# Side-chain choices in a minibinder against an FMN reductase-like protein

The starting design is a 67-residue helical minibinder that lays its second helix against an NADPH-dependent FMN reductase-like domain-containing protein from Lactobacillaceae. All structures and outcomes here are computed, not measured: each effect comes from comparing predicted interfaces.

Target sequence: MNSSQNTNGETAKLAQKFFDGEPYQTYNLIDYHIDQLGQVTNQDQFTELALQLKKVDIIAIGTPIYWNDMTGSLKTWLDRHRLVSDIYRDKKTVILAQGSNPDNSEVFRSINHVFETFTNRFSMRYCGIVTPTKVANKNITTI

Starting binder: SRPLAFARALIDAIKNGKIKTIPELLRVIFLAKISLLEAGLGEEAEELKEEAPELKKETAREIEREQ

Predicted complex (target, then binder):
């Protein structure tokens, strides 16, 4: 799932490099109308996207780094899971982070904390953060 | 750890010539990388990525010898 506004941008390139010839389907978050939690309308497509993600065993979540964190659109999508049933059990999840200086320990700590919490809630298998220059160890957040 | 043991088993299968096709090899390398990441072994996952071209060449040679 790509949370970038640019569907062919650097986050999409990071996904291509990460999969390295392994077949994958791209779901661009900008292509889905995701209402904020508590403000859901009849135009909402959260369930439509969730049904696509339910079909796969490995979810790569791509985000540019804005203000040392994930995009607001990705966070809006995460918040929509407050009352969701357990649809992601045993799925593996990796974060693909791209942007100016995504390799600093503060960025890794913040994003790992969010996704460790999210993946724990849904009984998922969290695989940490990958950037263009290195792979972040998910254990960084356990210090 | 189970993710680490699984990754080691996959890598051993590659090195012992148990992977018989290139599409299966690419899948096994990817699964080993993911399992190393799950185990918190990001440096090892990156090393596997760097070794992958040579593993592909070695497997291709073994496929030719067996045919």
């Amino acid at each position: 799932m790509n949370s970038s506004q640019n569907t062919n941008g650097e986050t999409a390139k990071l996904a291509q490099k990460f999969f390295d010839g392994e077949p994958y389907q791209t779901y661009n978050l900008i292509d889905y109308h995701i209402d904020q939690l508590g403000q859901v309308t009849n135009q909402d497509q959260f369930t439509e996207l969730a049904l696509q993600l339910k079909k796969v065993d490995i979810i790569a979540i791509g985000t540019p780094i804005y203000w040392n964190d994930m995009t607001g659109s990705l966070k809006t999508w995460l918040d929509r899971h407050r009352l969701v049933s357990d649809i992601y059990r045993d799925k593996k999840t990796v974060i693909l982070a791209q942007g100016s200086n995504p390799d600093n320990s503060e960025v890794f700590r913040s994003i790992n904390h969010v996704f460790e919490t999210f993946t724990n809630r849904f009984s998922m298998r969290y695989c940490g953060i990958v950037t263009p220059t290195k792979v972040a160890n998910k254990n960084i957040t356990t210090i | 750890s189970r993710p680490l043991a699984f990754a080691r088993a996959l890598i051993d299968a590659i090195k012992n010539g148990k992977i018989k096709t290139i599409p299966e090899l690419l899948r096994v390398i990817f699964l080993a990388k993911i399992s190393l990441l799950e185990a918190g072994l990001g440096e090892e996952a990156e090393e596997l990525k760097e070794e992958a071209p040579e593993l592909k060449k070695e497997t291709a040679r073994e496929i030719e010898r067996e045919q």

Along helix 2, binder residues F30, K33, I34 and L37 gather around target F18. Salt bridges flank this cluster, joining binder R27 to target E22 and binder E38 to target R125. In the following loop, binder G40 makes a backbone hydrogen bond to target N137, while K49 on helix 3 sits near the like charge of target K17.

## 1. E38→N

Binder E38 rests against target R125 and C127 and, besides its salt bridge, makes a backbone hydrogen bond to target K138. With asparagine here, the variant ranks far worse than the start and cannot be placed reliably on the target. A shorter, neutral side chain cannot form the salt bridge, which probably accounts for part of the loss.

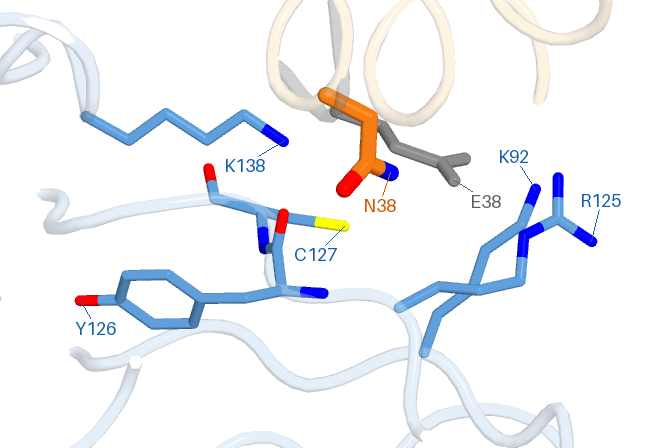
E38→N laid onto the earlier pose near target R125, C127 and K138, with the old side chain gray, the new one orange and target residues blue. Dashes in these pictures mark polar contacts in a single prediction; the discussion ignores those that don't recur across predictions.

## 2. R27→K and L37→I

Both substitutions fall on helix 2, where R27 pairs with target E22 and L37 touches target F18 and C127. Predicted affinity decreases relative to the start, and the docking becomes uncertain. Lysine keeps the charge and isoleucine the hydrophobicity, so reach or shape may matter, but the two effects cannot be separated.

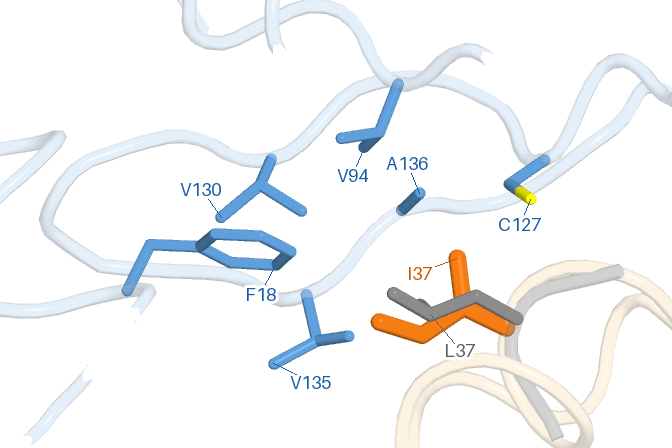
L37→I with target F18, V94, C127 and V130.

## 3. I34→E and E46→R

I34, on binder helix 2, leans on target F18 and K92, while E46, on helix 3, only grazes target V135. The result is a predicted loss, with no dependable binding geometry, so the starting design stays. Putting a carboxylate against an aromatic face could be costly, although the charge reversal at position 46 may also contribute.

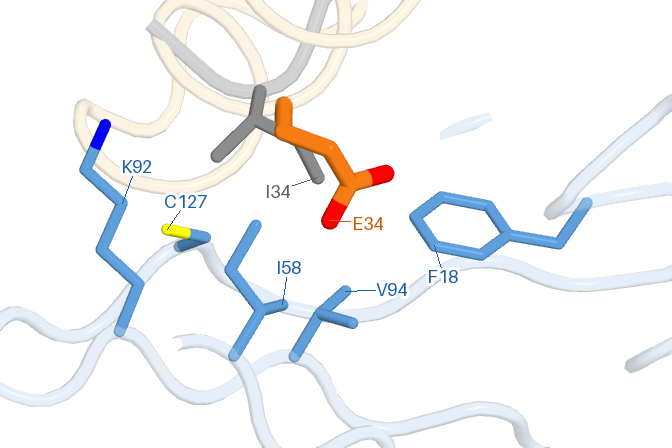
I34→E overlaid on the earlier pose, among target F18, I58, K92, V94 and C127.

## 4. E46→Q

This substitution removes the charge from binder E46, which brushes target V135, while keeping roughly its size. The variant ranks better and becomes the best design so far.

Q46 itself only skims target T142 and I143. The added packing appears on helix 2, where I34 now reaches target V94 and C127, and L37 reaches target T141. Neutralizing this peripheral position may let the binder settle differently, benefiting the hydrophobic cluster indirectly.

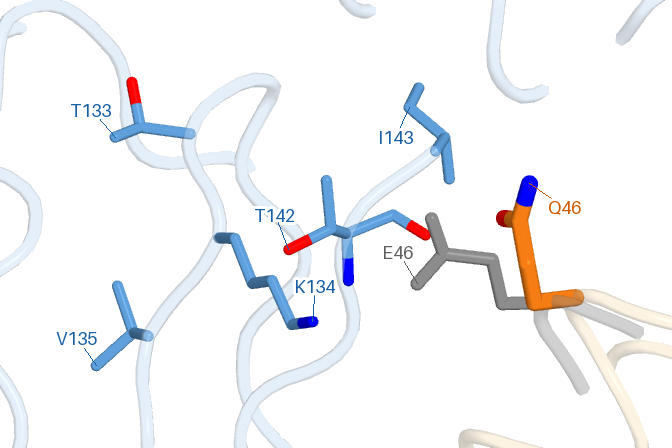
E46→Q near target V135, T142 and I143.

## 5. G42→D and Q46→E

On binder helix 3, G42 lightly contacts target T141, and Q46 does the same with target T142 and I143. Making both acidic ranks worse than the best design so far, so G42 and Q46 stay.

D42 lies against target V135, A136 and N137, binder L37 picks up target V135, and binder E38 regains its backbone hydrogen bond to target K138. However, the I34 and L37 packing that arrived with Q46 disappears. That fits a preference for glutamine over glutamate at position 46, though D42 has no separate test.

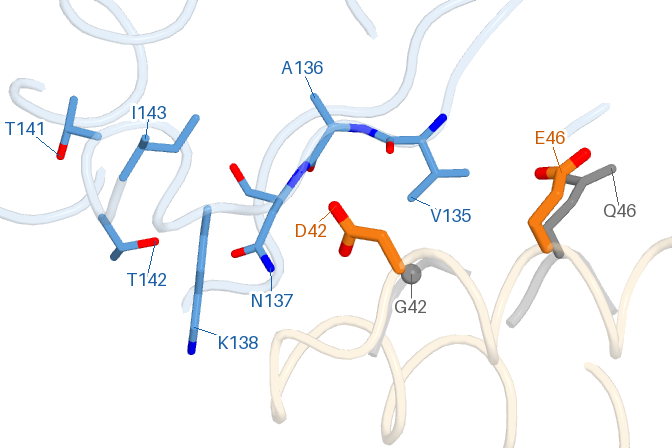
G42→D and Q46→E beside target V135, A136, N137, T141 and I143.

## 6. I14→F and L37→I

I14 belongs to binder helix 1 and has no consistent target contact, whereas L37 sits against target F18 and T141. Together the substitutions bring a large predicted loss and leave the binder's position unresolved. Isoleucine branches closer to the backbone than leucine and may fit poorly. It is shared with variant 2, but a bulkier residue at 14 could also disturb the binder's own fold.

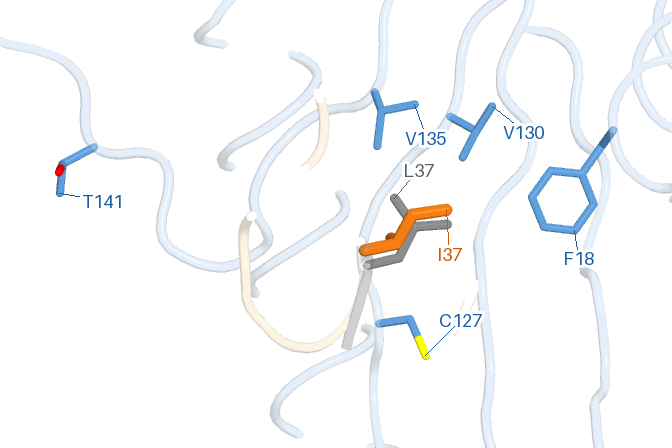
L37→I with target F18, C127, V130 and T141.

## 7. R27→L and L37→W

Binder R27 both touches target E22 and forms a salt bridge with it, and binder L37 contacts target F18 and T141. Predicted affinity decreases sharply, and no trustworthy complex emerges. Leucine gives up the charge pair, while tryptophan may crowd the hydrophobic patch. Either could be responsible.

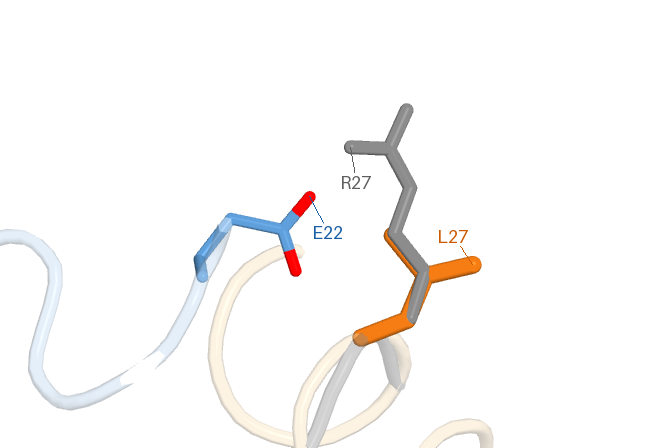
R27→L superimposed on the earlier pose, opposite target E22.

## 8. L37→S

Here binder L37 changes alone, putting a small hydroxyl side chain where leucine meets target F18 and T141. This variant ranks far worse. Its placement is too uncertain for reading new contacts, but serine probably provides too little nonpolar surface, and it is also less favorable in a helix.

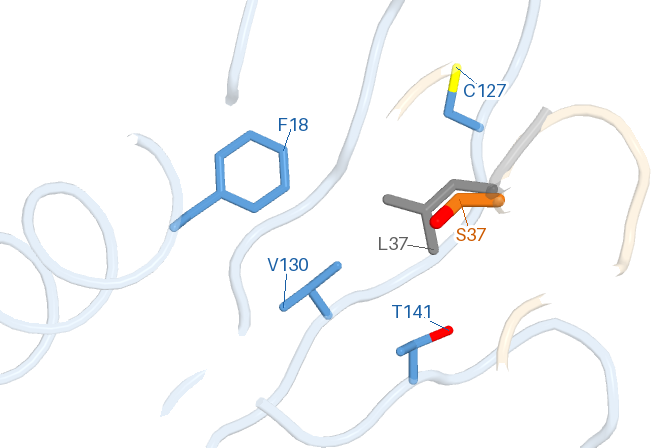
L37→S mapped onto the earlier pose, with target F18, C127, V130 and T141.

## 9. I34→Y

In the best design so far, binder I34 nestles among target I58, K92, V94 and C127. Tyrosine produces a large predicted loss, without a well-defined bound arrangement. Its long, rigid ring and polar tip are likely a poor match for a recess that accommodates a compact aliphatic group.

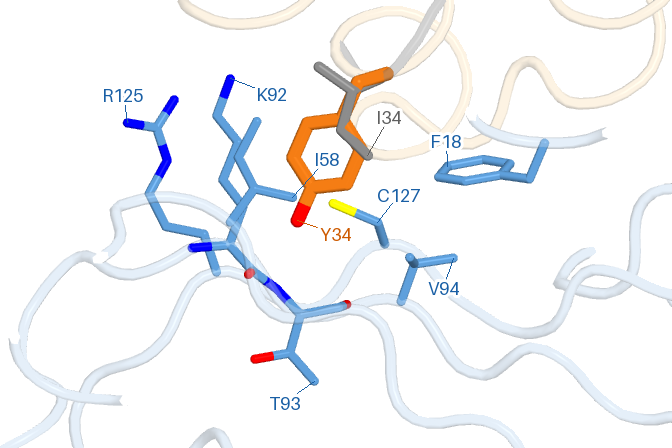
I34→Y placed on the earlier pose, among target F18, I58, K92, V94 and C127.

## 10. L37→F

Phenylalanine keeps binder position 37 hydrophobic and offers a ring to leucine's partners, target F18 and T141. Predicted affinity decreases steeply, and the modelled docking is unreliable. Hydrophobicity alone therefore seems insufficient: a broad, flat ring may not fit the space that leucine fills.

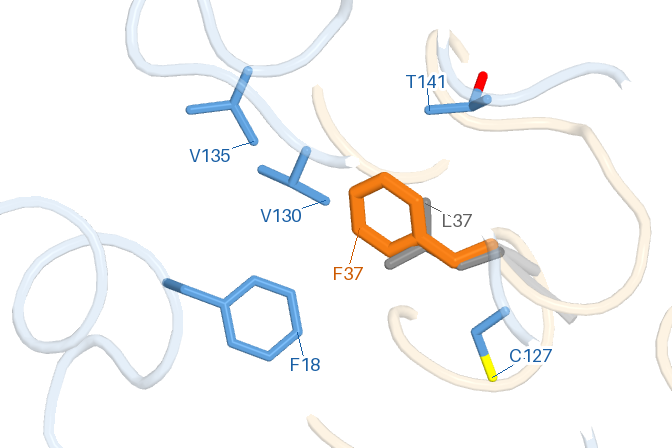
L37→F next to target F18, C127, V130 and T141.

## 11. L37→W and E38→N

These residues are neighbors on helix 2. L37 touches target F18 and T141, while E38 contacts target C127 and forms salt bridges with target K92 and R125. The double substitution ranks far worse and has no settled position on the target. E38→N was already damaging alone in the starting design, so this result cannot tell us how much the tryptophan's bulk adds.

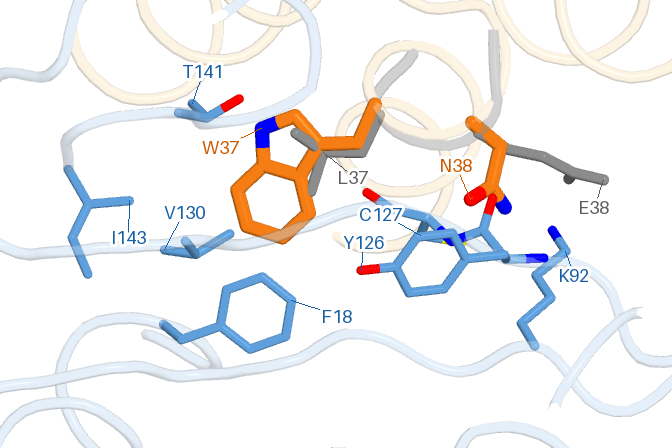
L37→W and E38→N overlaid on the earlier pose, near target F18, K92, C127 and T141.

## 12. L37→K

Lysine replaces the branched binder side chain against target F18 and T141 with a flexible, charged one. The predicted loss is large, the binding mode is unclear, and the design carrying only E46→Q remains the best so far. Partly burying a charge is a plausible cost. Alongside serine and phenylalanine, this suggests that the site needs both leucine's shape and its nonpolar character.

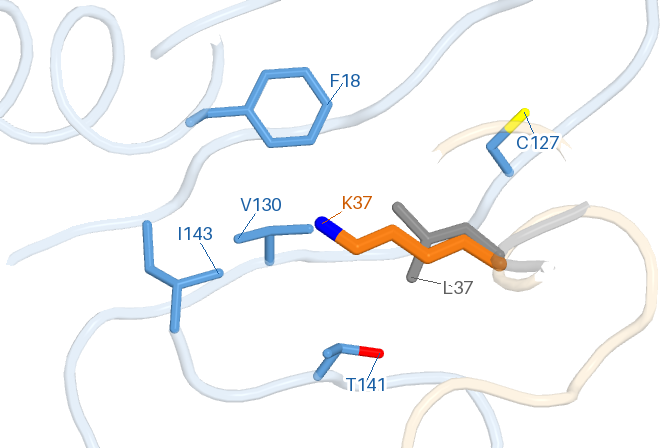
L37→K set onto the earlier pose, with target F18, C127, V130, T141 and I143.

## 13. L26→Y and K49→M

L26, on binder helix 2, makes only glancing contact with target E22. K49, on helix 3, lies against target K17 and I143. The variant ranks far better, and both substitutions are carried forward.

Y26 rests on target G21, and M49 keeps the contact with target I143. Binder R27 gains a backbone hydrogen bond to target E22, and binder K56 hydrogen-bonds to the backbone of target D20, although binder I34 loses target V94 and C127. Methionine plausibly relieves repulsion from target K17 while preserving a long side chain for packing. Neither substitution is tested alone, so the gain belongs to the pair.

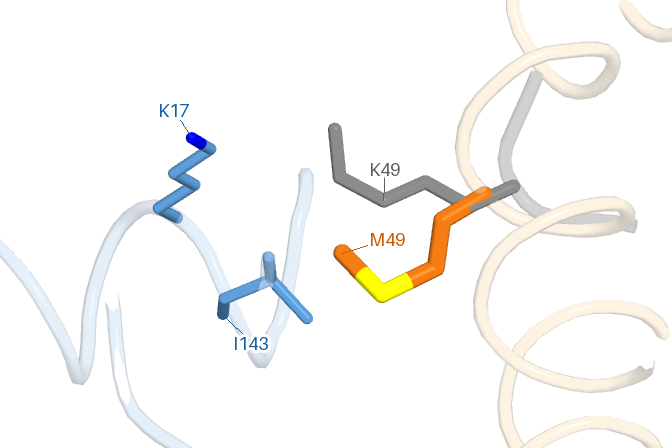
K49→M beside target K17 and I143.

## 14. K33→F

K33, on binder helix 2, lies along target F18 and donates a hydrogen bond to its backbone. With phenylalanine, predicted affinity decreases greatly, so lysine stays.

F33 still touches target F18 but cannot make the hydrogen bond. Binder L37 also loses target F18, and binder R27 loses its backbone hydrogen bond to target E22. Lysine appears to do two jobs, packing with its hydrocarbon stem and positioning the helix with its amino group.

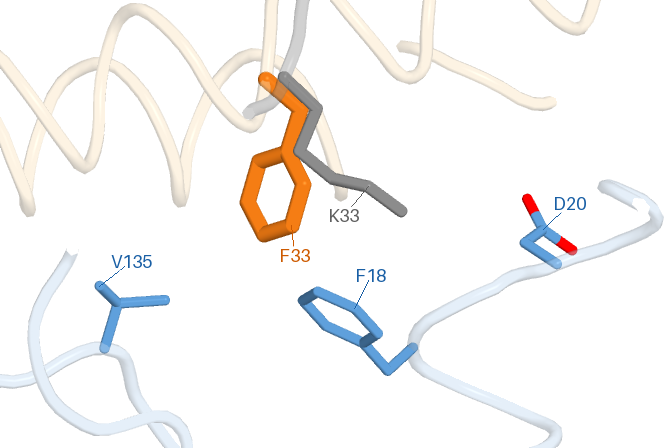
K33→F with target F18, D20 and V135.

## 15. Y26→I

Binder Y26, which rests on target G21, is exchanged for a smaller aliphatic residue. This gives a predicted gain, and isoleucine is kept.

I26 contacts both G21 and E22 of the target, while the hydrogen bonds that binder R27 and K56 gained in variant 13 are lost. Isoleucine may fit this target loop more snugly than tyrosine, and those bonds do not seem essential to a good ranking.

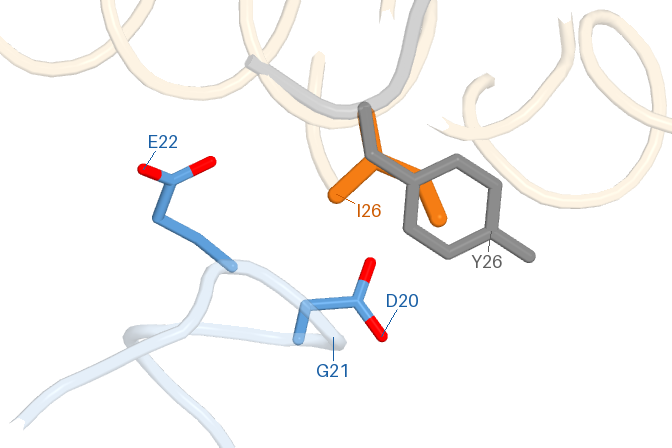
Y26→I alongside target D20, G21 and E22.

## 16. F30→Y

F30, on binder helix 2, is surrounded by target F18, F19, E22 and I58, and tyrosine adds just a hydroxyl to its ring. The variant ranks far worse, yields no convincing placement and is dropped. The likely explanation is that this mostly nonpolar pocket lacks the room or a hydrogen-bonding partner for that hydroxyl.

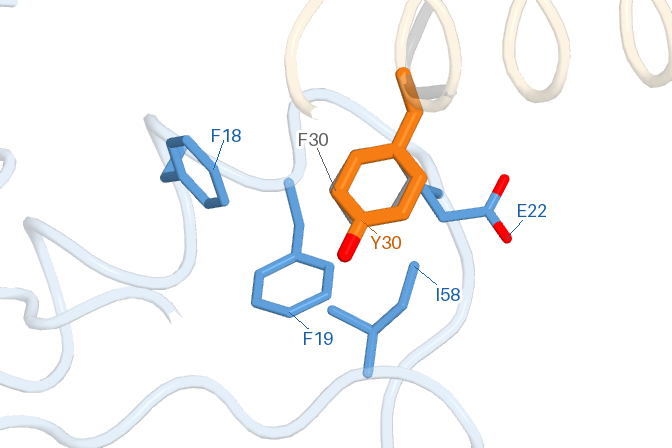
F30→Y superimposed on the earlier pose, among target F18, F19, E22 and I58.

## The final design and what the target wants

Variant 15 is the best overall. It carries L26→I, E46→Q and K49→M relative to the start, ranks far better than that design and has a confidently predicted interface.

Final binder: SRPLAFARALIDAIKNGKIKTIPELIRVIFLAKISLLEAGLGEEAQELMEEAPELKKETAREIEREQ

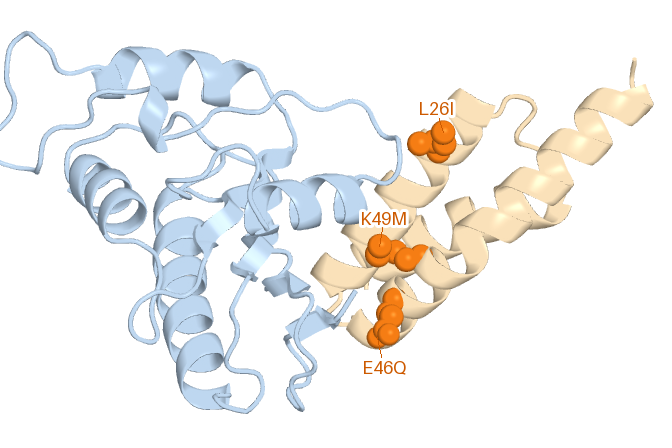
The whole final complex, with the target pale blue, the binder pale orange and the side chains that differ from the start as orange spheres.

The predictions favor a closely fitted hydrophobic face on binder helix 2, centered on target F18. That means phenylalanine at 30 reaching target F19 and I58, isoleucine at 34 against target I58 and K92, and leucine at 37 against target C127, V130 and T141. Tyrosine at 30 or 34 is strongly disfavored, as is serine, phenylalanine or lysine at 37.

Around that face, they favor lysine at 33 for its hydrogen bond to the target backbone and glutamate at 38 for its salt bridge with target R125. Swapping these for phenylalanine and asparagine, respectively, brings large predicted losses. Arginine at 27 pairs with target E22, though it is only ever replaced alongside another substitution. Binder K56 pairs with target D20, but its contribution is untested.

The predicted gains lie at the rim: isoleucine at 26 against the target loop, neutral glutamine at 46 and, with the caveat that it arrived as part of a pair, methionine at 49 on target I143. Overall, the predictions favor preserving the central shapes and charge pairs, keeping extra bulk and polar groups out of the hydrophobic patch, and probably avoiding a positive charge beside target K17.